Engineer: The target is a tetratricopeptide (TPR) repeat protein from Nocardiopsis algeriensis.

Target sequence: MAWTNLGTALQQLRRFDEAIDAHTRAQQTFHQVGDAHREAMAWLGLGLDHANAGAREEAVKALSQAVPLFEVSGDDHTAAAVRDLIAQIQGNPD

Starting minibinder: MSKEEEFDALAEEAAELAEELEELKEEKEEADDEDKEEIEKAIIKVIDKIFDTDLKMLKVIVS

Co-folded model of the target and the binder:
């Protein structure tokens, strides 16, 4: 994390909002067209955005949406990695 | 490169791609119907790049 001054901090906050907006719009688009894998990727991105912003509850909610979509689209490897991340956020404070 | 530095670089790349995506969406809105399909293809490519950076960030965190 390279938070060295107020200008850098404001820049980082703006970028989180832009990333959240992009992932939200992608999630809605791929949900509508039925592309489960790309929708799962969008939920993963949202989870990472919220986690990076310190919003732990929102991160878990988004990541939990991604898991079944990765599974139904056949990407069990990524689903397992997402479950590992959820576990790290919820109950592994190390 | 440390995990924190790698994660920060990927997050910055994702944010820059998100900005590019917004510019392409604005371009699509103003474009003639004939041009919209080509802009949409560019939009999907940028979205896939954002997803690639997200997957890399996940791998850094859980590795």
């Amino acid at each position: 994390m390279a938070w060295t001054n107020l200008g850098t901090a404001l820049q980082q906050l703006r970028r989180f909002d832009e990333a959240i907006d992009a992932h939200t719009r992608a999630q809605q688009t791929f949900h509508q067209v039925g592309d489960a894998h790309r929708e799962a990727m969008a939920w993963l991105g949202l989870g990472l955005d919220h986690a990076n912003a310190g919003a732990r509850e929102e991160a878990v909610k988004a990541l939990s949406q991604a898991v079944p979509l990765f599974e139904v689209s056949g990407d069990d490897h990524t689903a397992a990695a997402v479950r590992d991340l959820i576990a790290q956020i919820q109950g592994n404070p190390d | 490169m440390s995990k924190e530095e790698e994660f920060d670089a990927l997050a910055e790349e994702a944010a820059e791609l998100a900005e590019e995506l917004e510019e392409l969406k604005e371009e699509k809105e103003e474009a003639d119907d004939e041009d919209k399909e080509e802009i949409e293809k560019a939009i999907i490519k940028v979205i896939d790049k954002i997803f690639d950076t997200d997957l890399k960030m996940l791998k850094v965190i859980v590795s």

Analyst: All structures and binding outcomes here are computed by a prediction model rather than measured.

Engineer: What does K25Y, in the binder's first helix, do?

Analyst: It makes the design more likely to bind, by the model, and is carried forward. Binder Lys25 sits near the target's Arg25, another positive charge, whereas tyrosine rests against that arginine. Replacing repulsion with packing probably explains the gain.

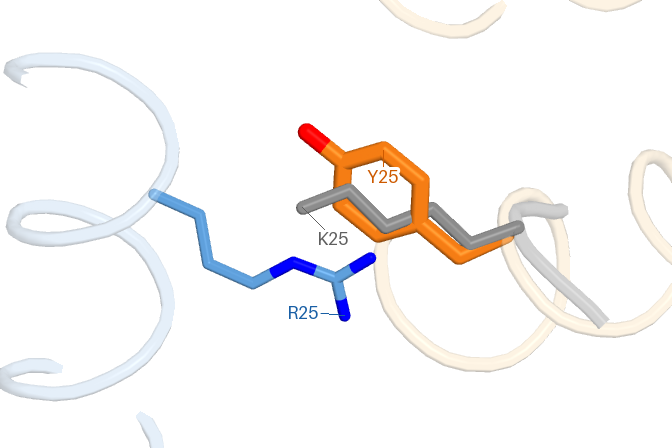
K25Y beside target Arg25, with the old side chain gray, the new one orange and the target blue. These views use one predicted model apiece and draw its polar contacts as dashes; the text goes by what most predictions agree on, which may be fewer bonds.

Engineer: What about E12K and E16Q, with L58Q in the second helix?

Analyst: The model rates binding far less likely, so these are dropped. Beforehand, both glutamates form salt bridges with target Arg15, and binder Leu58 nestles against target Leu44, Ala81 and Leu85. The variant cannot be placed reliably. Lost charge pairing and a polar group on a hydrophobic patch could both contribute.

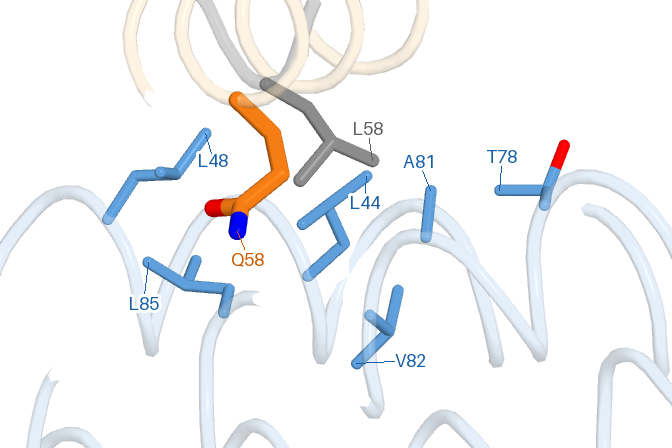
L58Q overlaid on the earlier pose, near target Leu44, Ala81 and Leu85.

Engineer: How do A11I, E22V and D54E fare?

Analyst: The variant is less likely to bind, by the model, and is set aside. Binder position 11 grazes target Asn52 either way. Val22 loses the binder's salt bridge to target Arg25, but also the repulsion from target Asp21. The longer acid at binder position 54 keeps its hydrogen bond to target His23 and now presses against it. Crowding or the lost bridge may be responsible.

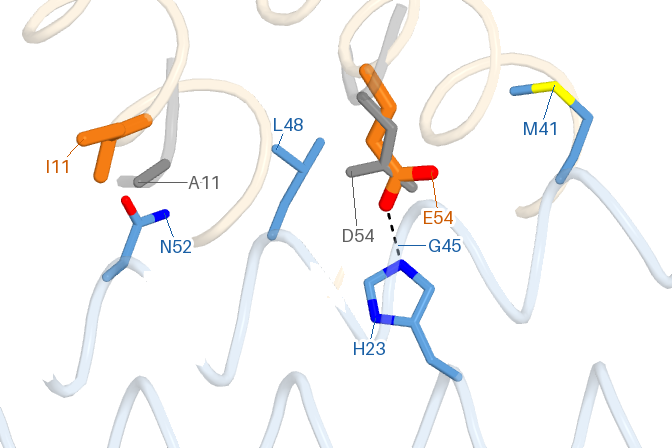
D54E and A11I with target His23, Gly45, Leu48 and Asn52.

Engineer: And I44V with L55I?

Analyst: Binding is about as likely, by the model, so the best design so far stands. The shorter valine leaves target Phe30 and only brushes Arg38, while isoleucine preserves leucine's contact with target Met41.

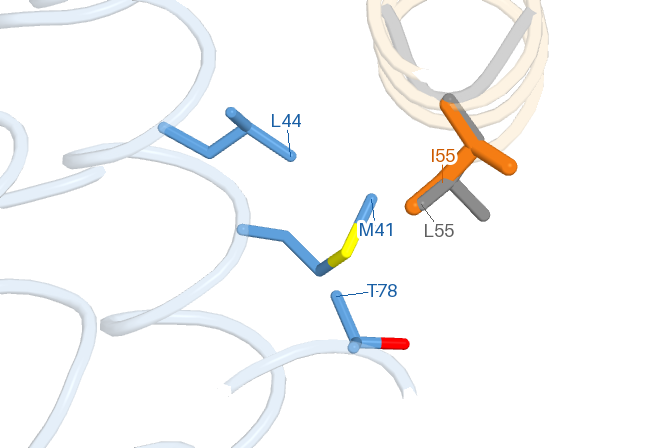
L55I near target Met41, Leu44 and Thr78.

Engineer: What comes of I47L, L58F and V62D?

Analyst: By the model, this design is far less likely to bind, and it is discarded. Binder position 47 still meets target Ala26 and Phe30, and phenylalanine occupies the patch around target Leu44. Aspartate loses valine's contacts with target Asp84 and Leu85. Repulsion from Asp84 or the ring's bulk could be the cause.

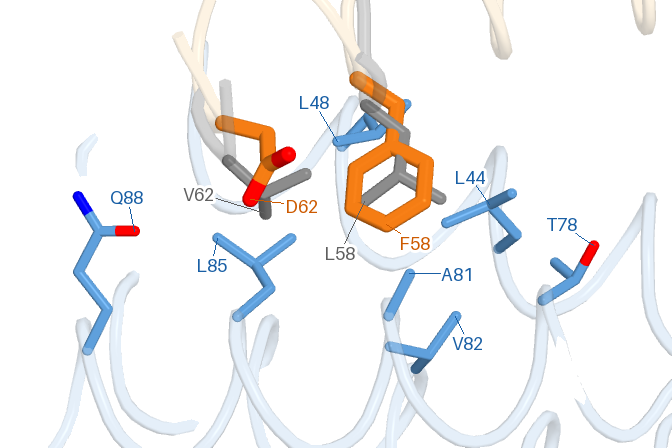
L58F and V62D with target Leu44, Ala81, Val82 and Leu85.

Engineer: What about V46T, L55K and I61L?

Analyst: Together they make binding more likely, by the model, and all are kept. Binder position 46 has no stable contact either way. Lysine trades leucine's packing against target Met41 for light contact with Met41, Asp75 and Thr78. Binder Leu61 still touches target Leu85 and adds a backbone hydrogen bond to Gln88. That bond and a positive charge near Asp75 may help, but neither is isolated.

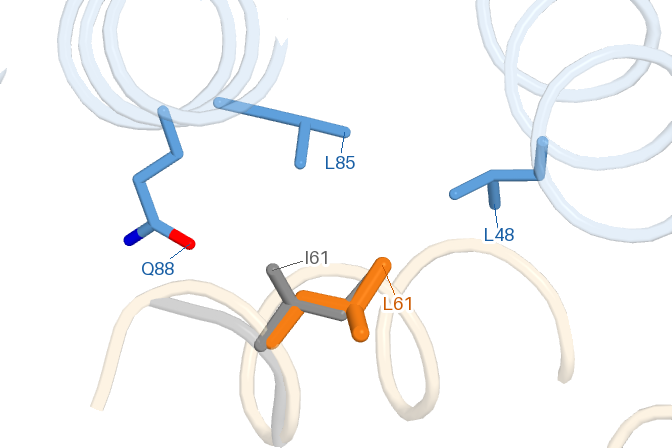
I61L near target Leu48, Leu85 and Gln88.

Engineer: And I44E, L58F and V62Y?

Analyst: The model finds binding far less likely, so none is kept. The original residues cover target Phe30 and the patch around Leu85, and the variant has no dependable pose. A charge beside Phe30 and bulky rings on that patch are both plausible liabilities.

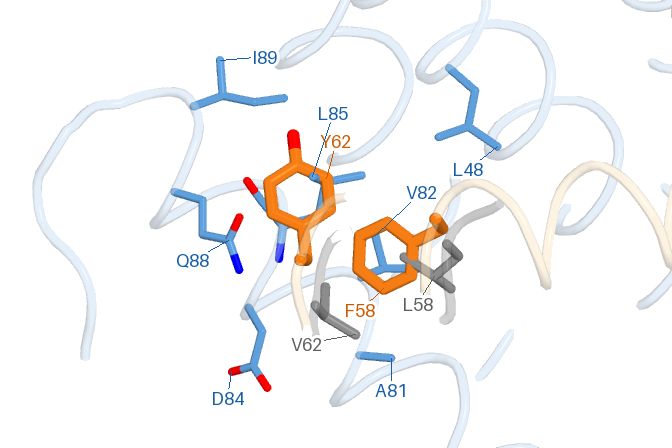
L58F and V62Y overlaid on the earlier pose, near target Ala81, Asp84 and Leu85.

Engineer: How about L21K, K55Y and L61F?

Analyst: That variant is far less likely to bind, by the model, and is dropped. Lysine leans more on target Ala22 than leucine does, tyrosine settles on target Thr78 but leaves Met41 and Asp75, and phenylalanine adds contact with target Leu48. These contacts do not readily explain so large a loss.

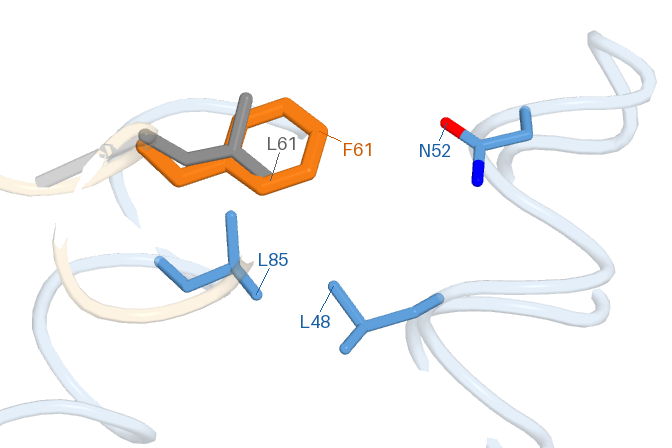
L61F with target Leu48, Asn52 and Leu85.

Engineer: What do F7V and D54Q do?

Analyst: They make binding far less likely, by the model, and are rejected. Valine loses phenylalanine's contact with target Asn52. Glutamine still hydrogen-bonds to target His23, but is longer than aspartate and uncharged. This step cannot separate the two effects.

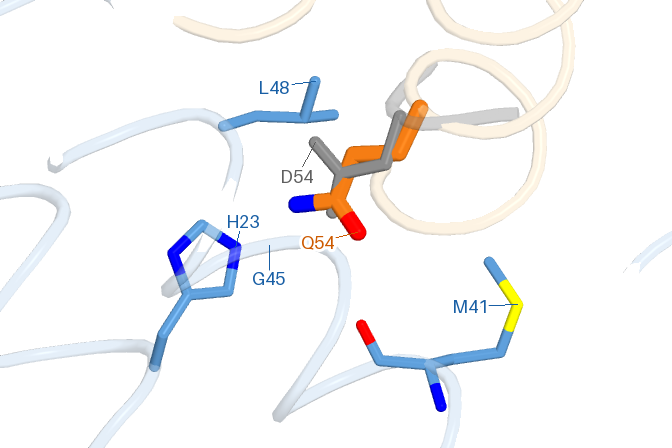
D54Q near target His23 and Leu48.

Engineer: And F7E alone?

Analyst: The modelled likelihood of binding hardly moves, and the binder keeps Phe7. Glutamate also loses target Asn52, so that contact seems dispensable. This points to D54Q in the previous step, although F7V is not tested alone.

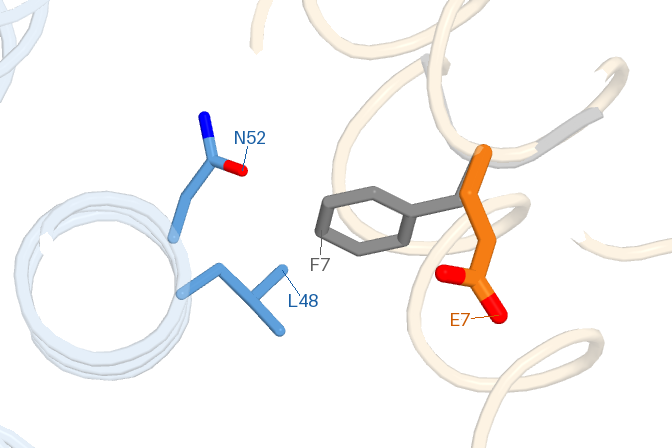
F7E near target Leu48 and Asn52.

Engineer: What about E12Q and E16Y?

Analyst: The design is about as likely to bind, by the model, and neither is adopted. In the best design so far these glutamates only skim target Arg15, so losing those contacts apparently costs little.

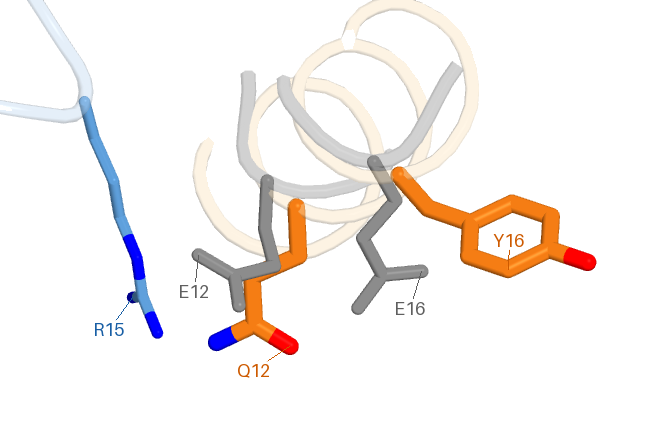
E12Q and E16Y with target Arg15.

Engineer: How do E12L, Y25L and F51M turn out?

Analyst: Binding becomes far less likely, by the model, so they are discarded. The contacts offer no clear reason: binder position 12 still grazes target Arg15, 25 still meets target Arg25, and 51 still lies among target Phe30, Arg38, Met41 and Ala42. Perhaps flat aromatic rings fit the latter two sites better.

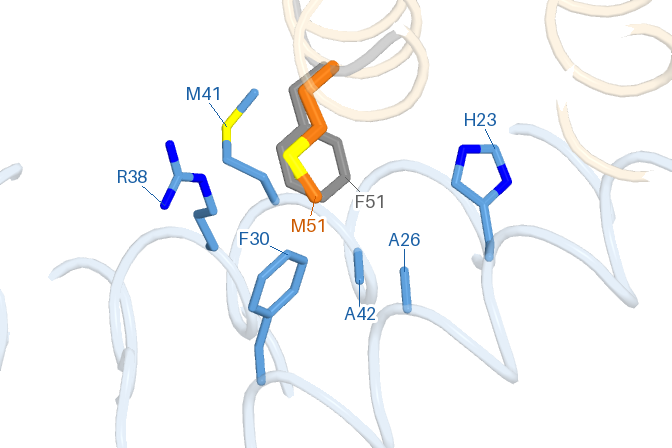
F51M among target Phe30, Arg38, Met41 and Ala42.

Engineer: And D54A with L58F?

Analyst: By the model, the pair leaves the design far less likely to bind, and it is dropped. No trustworthy pose emerges. Alanine cannot supply aspartate's hydrogen bond to target His23, and phenylalanine may overfill leucine's place beside target Leu44 and Val82.

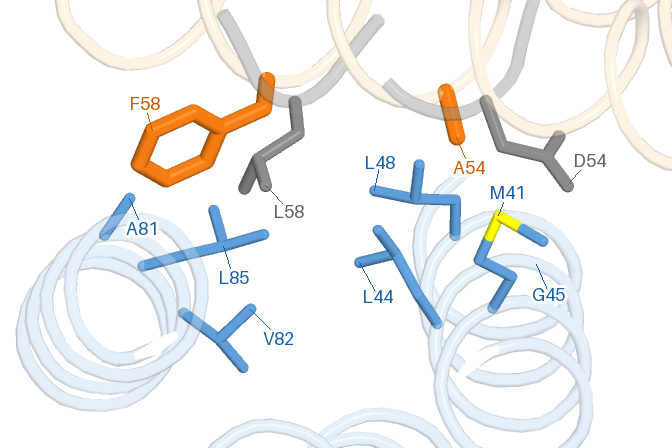
L58F and D54A with target Leu44, Gly45, Leu48 and Val82.

Engineer: What happens with A14G and E16D?

Analyst: The design is more likely to bind, by the model, and both carry forward. Binder position 14 has no lasting target contact before or after. Aspartate forms a salt bridge with target Arg15, which the glutamate it replaces only brushes. The shorter acid may hold its charge in a better place, though glycine could contribute too.

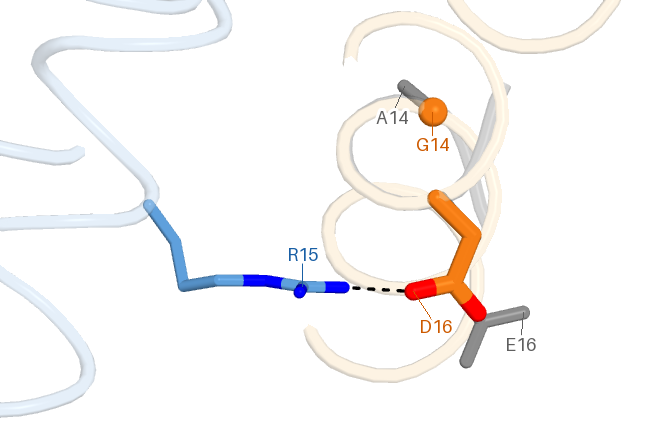
E16D and A14G with target Arg15.

Engineer: What about M57Q and K59D?

Analyst: The model sees binding as about equally likely, so neither stays. Glutamine lies against target Leu48 as methionine does, and binder position 59 makes no stable contact either way. A salt bridge from binder Lys55 to target Asp75 disappears without evident cost.

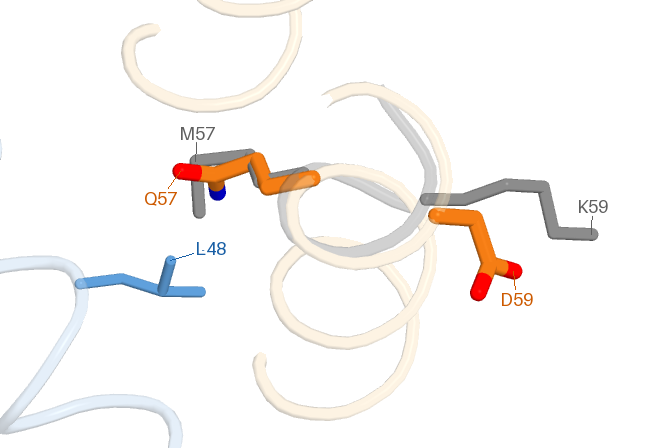
M57Q and K59D with target Leu48.

Engineer: And D52E?

Analyst: Binding is roughly as likely as before, by the model, and the binder keeps Asp52. Neither acid steadily engages the target, so the extra length probably matters little.

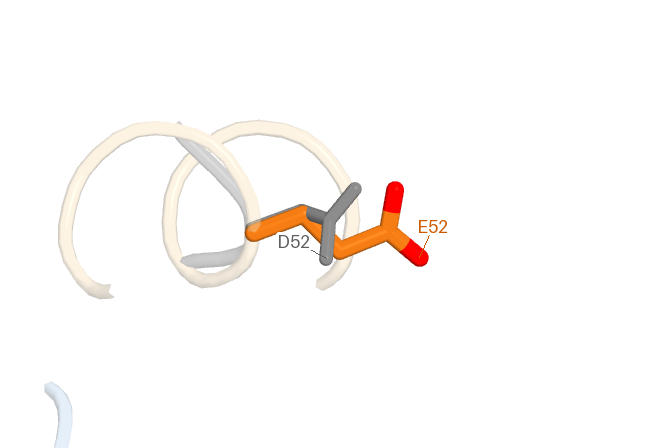
D52E, with no target residue near enough to draw.

Engineer: What does A18S do?

Analyst: It leaves the design about as likely to bind, by the model, and is not adopted. Both small side chains lightly touch target Glu18, Ala19 and Ala22, and the added hydroxyl brings no apparent benefit.

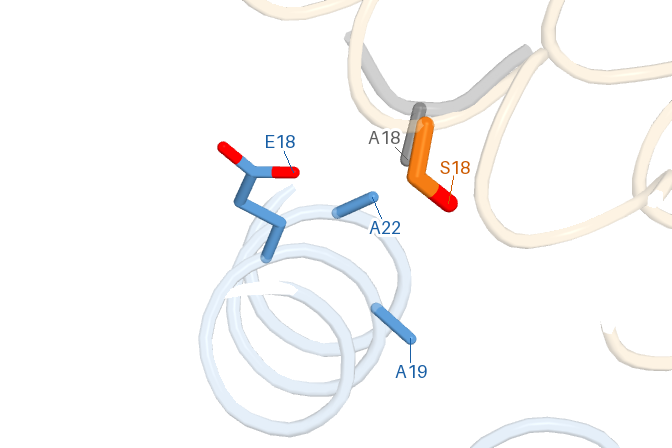
A18S near target Glu18, Ala19 and Ala22.

Engineer: Which design is best overall?

Analyst: The one carrying A14G, E16D, K25Y, V46T, L55K and I61L. By the model, it is far more likely to bind than the starting design, and its interface is predicted with confidence.

Final sequence: MSKEEEFDALAEEGADLAEELEELYEEKEEADDEDKEEIEKAIIKTIDKIFDTDKKMLKVLVS

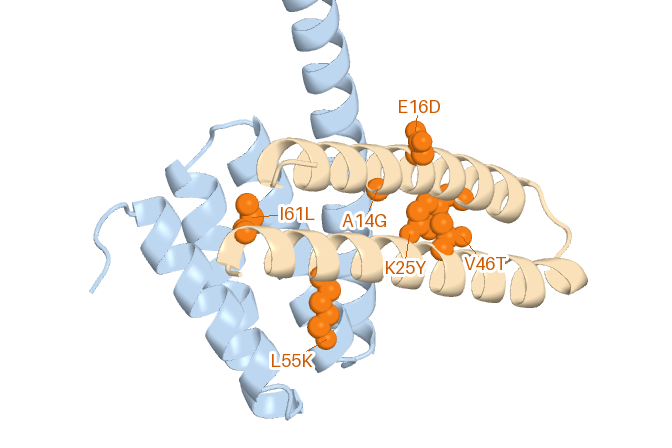
The final complex, with the target pale blue, the binder pale orange and the mutated side chains as orange spheres.

Engineer: What does this target want from a binder?

Analyst: The predictions favor a hydrophobic face on the second helix. Binder Ile44, Ile47 and Phe51 gather around target Phe30, while binder Leu58, Leu61 and Val62 cover the patch around target Leu85. Among them, binder Asp54 hydrogen-bonds to target His23, and binder Asp48 and Lys55 pair with target Arg38 and Asp75, respectively.

On the first helix, they favor acids such as binder Asp16 near target Arg15, and tyrosine over lysine against target Arg25, the only gain traced to a single mutation. Binder positions 7, 18, 52 and 57 appear more tolerant.

They argue against replacing the binder's Asp54 or Leu58, putting aromatic rings at 61 or 62, or removing those at 25 and 51. Each of these cautions is an inference from mutations made in combination.